Interviewer: The target is a bacterial DUF86 domain-containing protein: MSIRHDRDLLEDIISSIEKIESYCEELNYSEFLNDSKTQDAIIRNKEIIGEAVSRVSIELKDNHPEIPWNNIKGTRNRLIHDYSGVNLDILWNIVKDDLPDLYLKITKIK

The starting nanobody, numbered sequentially, is: QVQLVESGGGLVQAEGSLRLSCLVSGDFDGSIFLGWYRQAPGKQREFVARISGIGRTDYADSVRGRFTISKDNSKKTLYLQMGSLQPEDTAVYYCRLRGRGDYWGQGTQVTVSS

Computed backbone of the complex, before any changes:
Amino acid sequence: MSIRHDRDLLEDIISSIEKIESYCEELNYSEFLNDSKTQDAIIRNKEIIGEAVSRVSIELKDNHPEIPWNNIKGTRNRLIHDYSGVNLDILWNIVKDDLPDLYLKITKIK
Amino acid sequence: QVQLVESGGGLVQAEGSLRLSCLVSGDFDGSIFLGWYRQAPGKQREFVARISGIGRTDYADSVRGRFTISKDNSKKTLYLQMGSLQPEDTAVYYCRLRGRGDYWGQGTQVTVSS
């Protein structure tokens, strides 16, 4: 039962990363900075990822130490704490570096 | 690091079929999306179809129901099966890999005669 619930959470993570990737199709950094609707869509899917990660069982997390479970949660908090709004440099780096790496690791879990 | 080589293009009559192939050298497993795009003369490049690393597919409305995207992980190859071809499908077709990077093939010409 916990394995089946974890699988649903992993599928939510995978689906949210794929959505973010599709939203950023054909965008360079300058275009991203000027696209508040896409920024909001990415942030929402990042929140879905963070929520799903928080619900993944301790057993699964212990079996996959290669995945930075705690860093995924912490990244959400840094985005929220920016008094000038979302830190777009950090968001862009998450999209271009962190999420593709997470995707590859998550998709290997059977 | 990653190279994409398309093949299978050519001349075909309307209502005909073609299958395009894209051989990926390098990190095939590093993809979030593998996809096909096309560019007709005088037009902007447009999305045709894509398949995710877990096998989810998406198609442009203009090709939905006529084209099928698939992949073979063991052969590191992406496919586009094109059926019910029309002259409007005439274009250079490009393979694209997105993931840790964004890579394009050199394209293959598809010409559909009336």

Designer: Every structure and binding outcome here is computed rather than measured.

Interviewer: The first mutant is F33G, in the binder's CDR1, where phenylalanine packs on the target's E18, E21 and S22. What is the predicted consequence?

Designer: Greatly reduced binding. Glycine makes no steady contact, the pose shifts, and the binder's R98 loses its hydrogen bond to the target's E21 backbone. The ring probably helps seat the nanobody on this helix.

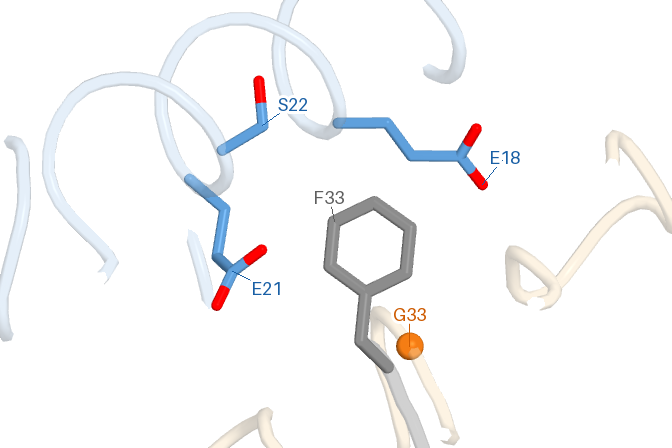
F33G is shown near target E18, E21 and S22, with old side chains gray, new ones orange and target residues blue. Dashes in these pictures mark polar contacts in a single prediction; the description keeps to bonds found in a majority of the models.

Interviewer: Neighboring I32 packs on target E18, E21, P100 and Y103. True or false: I32Y is expected to outperform the incumbent, our best design so far.

Designer: False, it is predicted to do far worse, with no reliable placement on the target. Isoleucine sits between helices, where tyrosine may be too bulky.

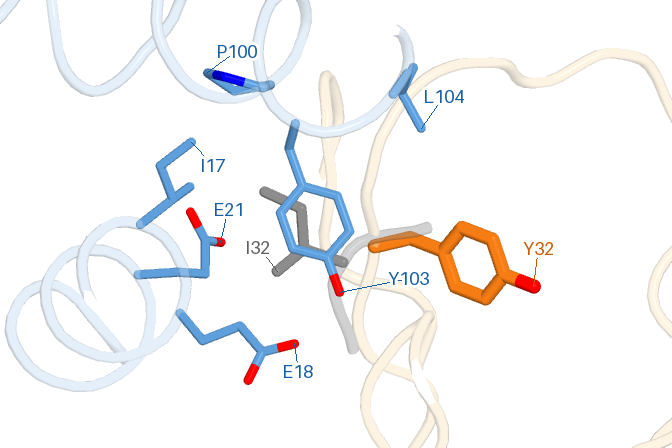
I32Y is overlaid on the earlier pose, beside target I17, E18, E21, P100, Y103 and L104.

Interviewer: Now I32E comes with G53Y in CDR2, where glycine's backbone hydrogen-bonds to target Y103. Does the pair strengthen or weaken the modelled complex?

Designer: It weakens it greatly, leaving the binding geometry uncertain. The new glutamate could repel target E18 and E21, or the tyrosine could crowd Y103, but their effects cannot be separated.

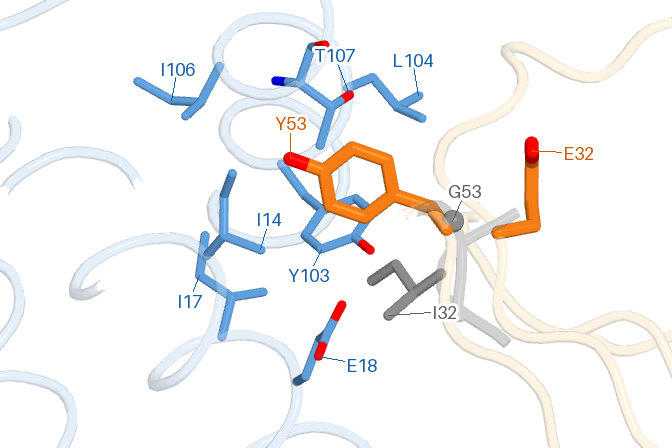
I32E and G53Y are overlaid on the earlier pose, with target I14, I17, E18, Y103, L104, I106 and T107.

Interviewer: CDR2's S52 packs on and hydrogen-bonds to target E18. Does S52Y raise, lower or preserve predicted binding?

Designer: It lowers it. Tyrosine still packs on E18 but loses the hydrogen bond, and the binder's F33 stops packing on target E18 and E21. The ring seems to displace its neighbor while carrying the hydroxyl too far out.

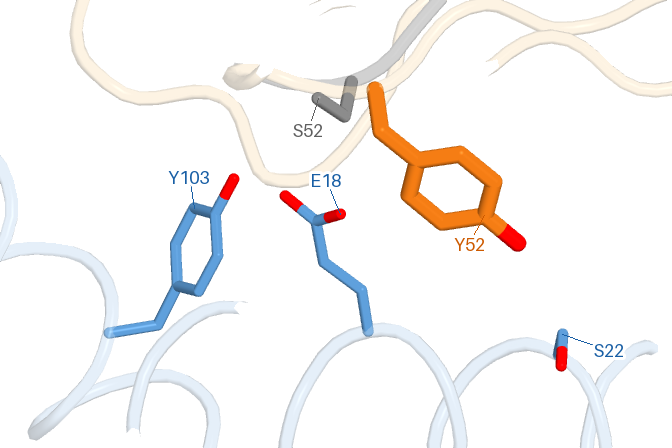
S52Y appears with target E18, S22 and Y103.

Interviewer: I54, also in CDR2, rests against target I14 and T107. Summarise the expected effect of I54M.

Designer: Much poorer binding, and no dependable pose. Both residues are hydrophobic, so shape may matter: methionine is longer, more flexible and unbranched.

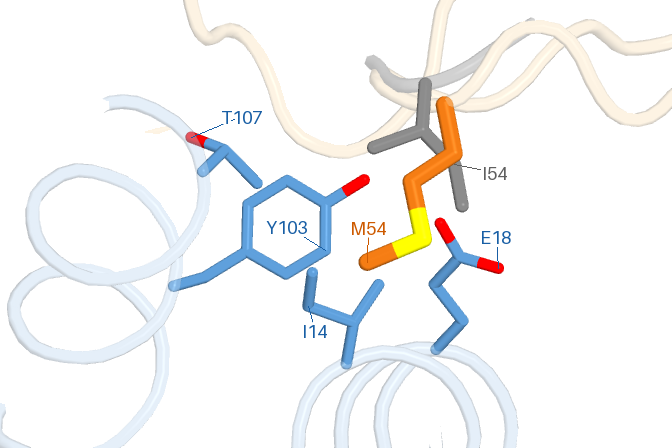
I54M is superimposed on the earlier pose, near target I14, E18, Y103 and T107.

Interviewer: Back to the serine that bonds to target E18. True or false: S52D would beat the incumbent in the predictions.

Designer: False, it falls far short and finds no convincing position. Aspartate replaces a hydrogen-bond donor with a negative charge, which E18 probably repels.

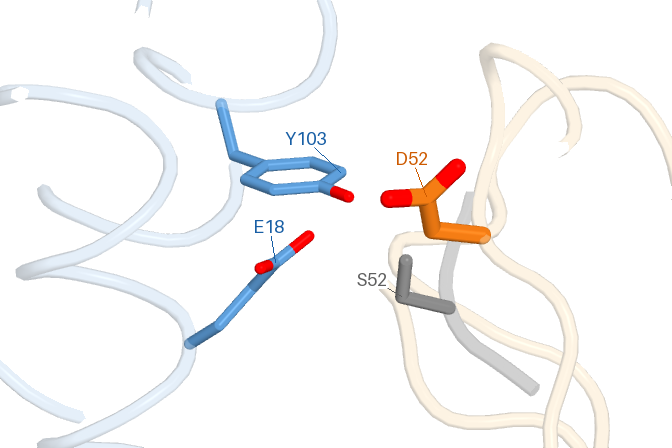
S52D is shown with target E18 and Y103.

Interviewer: Does G53N, replacing the glycine whose backbone bonds to target Y103, strengthen or weaken the computed complex?

Designer: Neither, so the incumbent stays. Asparagine packs on Y103 in place of the backbone bond, while the binder's R56 loses its hydrogen bond to target S15. The gains and losses may cancel.

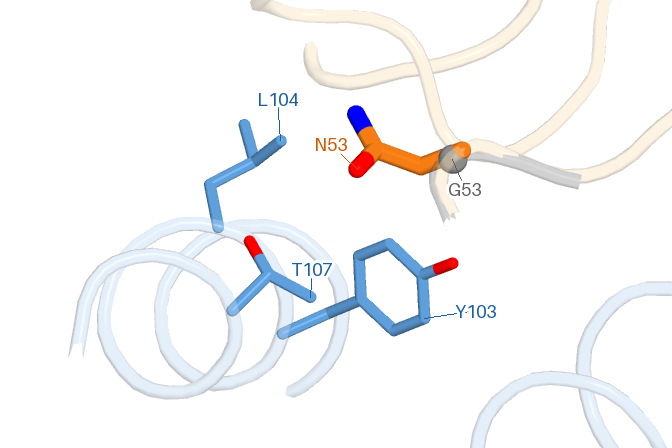
G53N appears beside target Y103, L104 and T107.

Interviewer: In CDR3, G99 only grazes target E21 and P100. Is G99L expected to raise, lower or preserve binding?

Designer: To lower it. Leucine reaches target L104, but the binder's R98 loses its bond to the target's E21 backbone and its packing on E25. The loop may need glycine's flexibility more than an added hydrophobic contact.

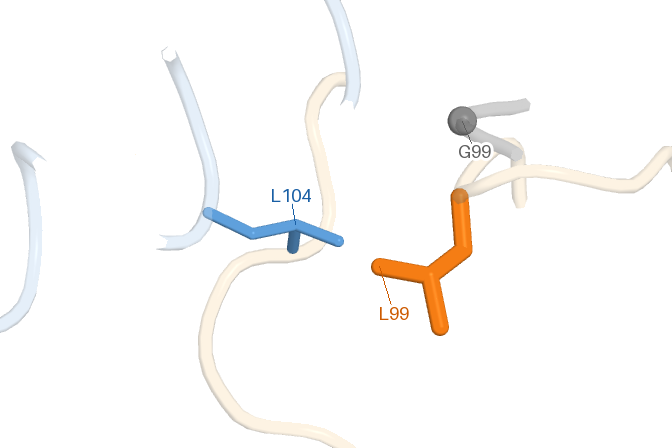
G99L is drawn with target L104.

Interviewer: F33S puts serine where the ring covers target E18, E21 and S22. What follows for predicted binding?

Designer: It is reduced, though less than with glycine. Serine merely brushes E21, and the binder's R98 again loses its bond to that residue's backbone. Both mutants suggest that a small residue cannot cover this surface.

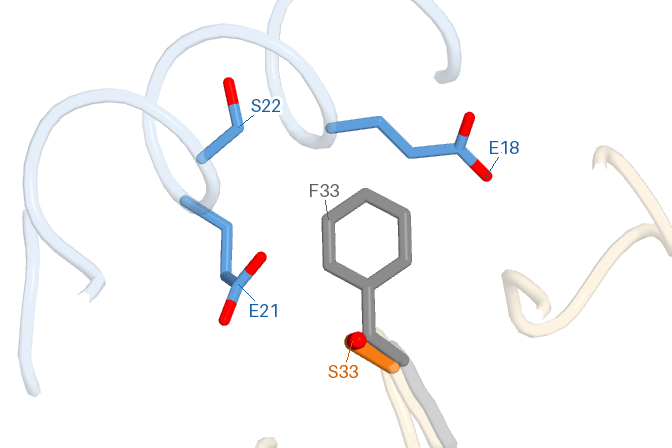
F33S is shown against target E18, E21 and S22.

Interviewer: True or false: S52L, replacing the serine that bonds to target E18, is predicted to outdo the incumbent.

Designer: False, it does far worse, without a trustworthy pose. Leucine adds bulk and cannot hydrogen-bond through its side chain. With the tyrosine and aspartate results, that points to a need for a small, neutral donor.

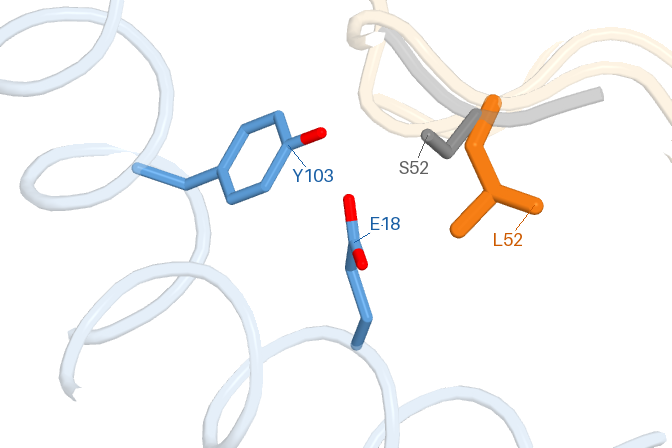
S52L appears with target E18 and Y103.

Interviewer: The binder's R100, in CDR3, forms a salt bridge with target D101 and packs on L104. Does R100S strengthen or weaken the modelled complex?

Designer: It weakens it sharply, and the nanobody's placement becomes unclear. Serine has neither arginine's charge nor its reach, so an anchor on this helix is probably lost.

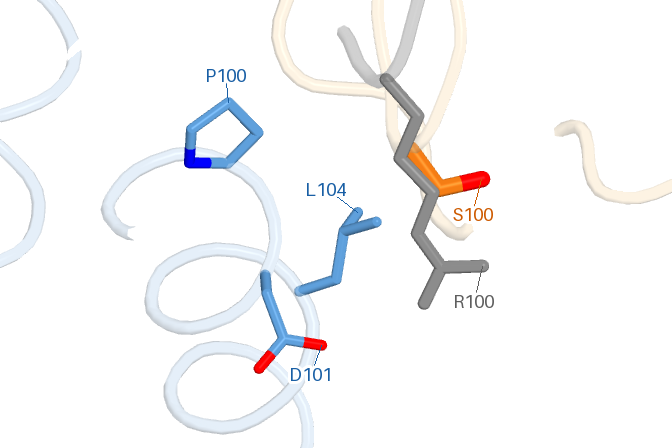
R100S is drawn near target P100, D101 and L104.

Interviewer: Next come I54V and R98L together. I54 packs on target I14 and T107. R98, in CDR3, packs on target E21 and E25, with a salt bridge and a backbone hydrogen bond to E21. Does predicted binding rise, fall or hold?

Designer: It rises, and this mutant becomes the incumbent. Valine keeps isoleucine's packing partners, perhaps because it is also compact and branched. Leucine hardly reaches E21, and the binder's R56 and R96 lose polar links to target S15 and E26, respectively. The contacts do not explain the gain, and neither replacement can be credited alone.

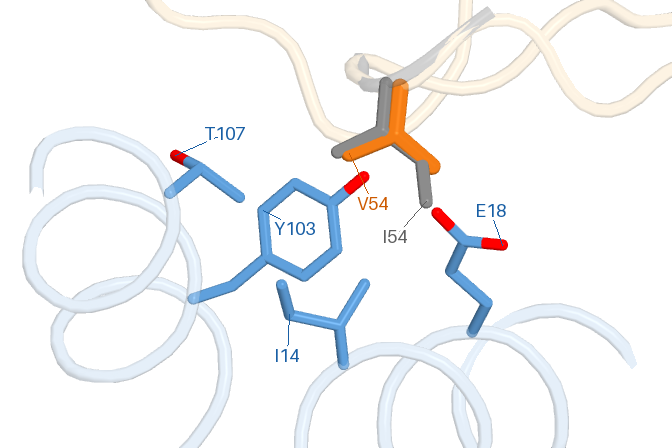
I54V is shown with target I14, E18, Y103 and T107.

Interviewer: On that background, CDR1's S31 only skims target Y103 and L104. Sum up the expected effect of S31F.

Designer: Enhanced binding, so it is carried forward. Phenylalanine itself scarcely touches Y103. Elsewhere, the binder's I32 gains packing on target E18, V54's backbone bonds to Y103, and R96 trades its salt bridge with E25 for a bond to that residue's backbone. Framework Y37 and R45 lose contacts with target E25 and E26, respectively. The benefit may be indirect, through the way the loops sit.

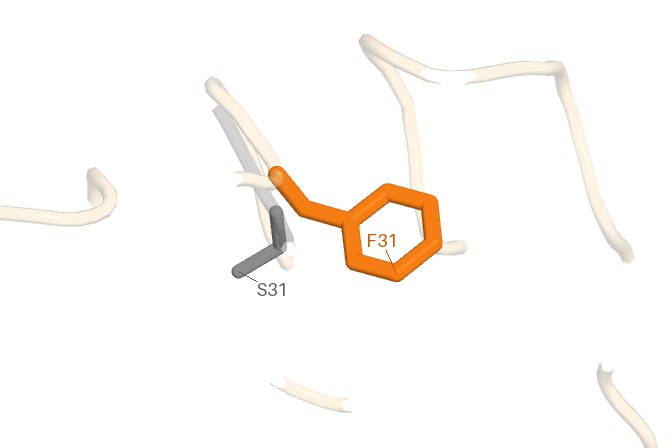
S31F is shown, with no target residue close enough to draw.

Interviewer: I32V shortens the residue packing on target E18, E21, P100 and Y103. True or false: it is predicted to surpass the incumbent.

Designer: False, the two roughly tie, and isoleucine stays. Valine loses P100 but keeps the rest, while the binder's L98 stops packing on target E21. The site apparently tolerates a smaller branched residue much better than tyrosine.

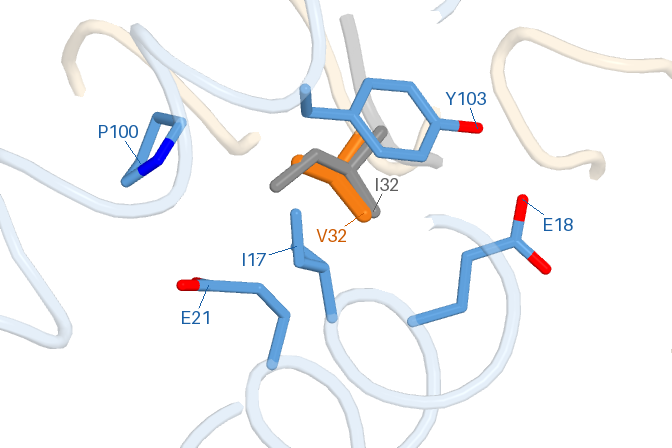
I32V appears among target I17, E18, E21, P100 and Y103.

Interviewer: Does G53Q, at the glycine with the backbone bond to target Y103, strengthen or weaken the computed complex?

Designer: It strengthens it, giving a new incumbent. Glutamine packs on Y103, although the binder's V54 loses its backbone bond there. The binder's R96 regains its salt bridge with target E25 while losing one with E26, and R56 and R100 gain packing on target S15 and D101, respectively. Glutamine's length may suit Y103 better than asparagine's, but asparagine came on a different background.

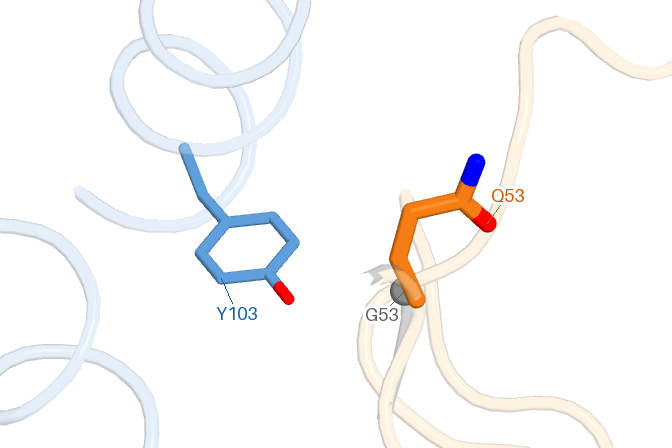
G53Q is drawn beside target Y103.

Interviewer: F33L is paired with G99L. The ring packs on target E18, E21 and S22, and the glycine just brushes target P100. Do they raise, lower or preserve expected binding?

Designer: They lower it greatly, and no credible pose emerges. G99L was already unfavorable alone on the starting design, and leucine may cover less of the helix than phenylalanine, but I cannot apportion the loss.

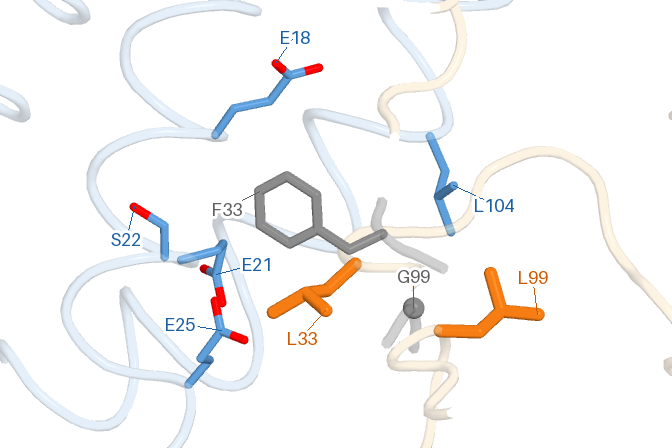
F33L and G99L are overlaid on the earlier pose, with target E18, E21, S22, E25 and L104.

Interviewer: Which design is best overall?

Designer: The one carrying S31F, G53Q, I54V and R98L, with a confidently modelled interface and far better predicted binding than the start: QVQLVESGGGLVQAEGSLRLSCLVSGDFDGFIFLGWYRQAPGKQREFVARISQVGRTDYADSVRGRFTISKDNSKKTLYLQMGSLQPEDTAVYYCRLLGRGDYWGQGTQVTVSS

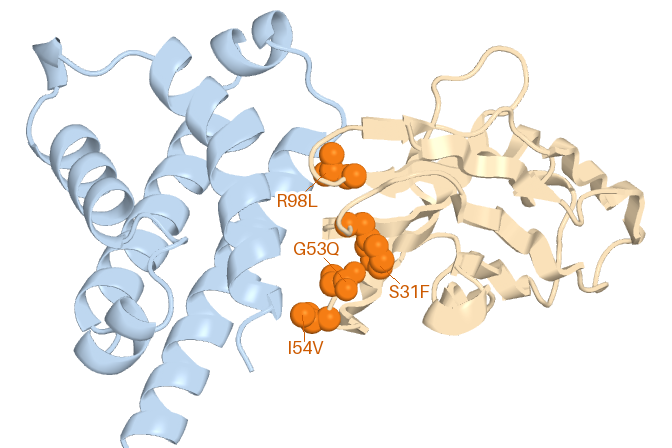
The whole final complex shows the target in pale blue, the binder in pale orange and the changed side chains as orange spheres.

Interviewer: What does this target want from a binder?

Designer: The predictions favor close-fitting packing on its helices, surrounded by arginines that meet its acidic residues. In CDR1, they favor phenylalanine at 33 over target E18, E21 and S22, and isoleucine or valine at 32 against Y103. Phenylalanine at 31 seems to help indirectly. In CDR2, they favor serine at 52 for its bond to target E18, glutamine at 53 against Y103, and a compact branched residue at 54 against I14.

The binder's R100 appears important for pairing with target D101. Its R56 pairs with target E11 and E18, while R50, R96 and Y37 engage E25, though none of these was varied. Not every salt bridge is needed, since R98 gives way to leucine when accompanied by I54V.

The predictions disfavor small residues at binder positions 33 and 100, tyrosine at 32, bulk or negative charge at 52, methionine at 54, and leucine in place of G99.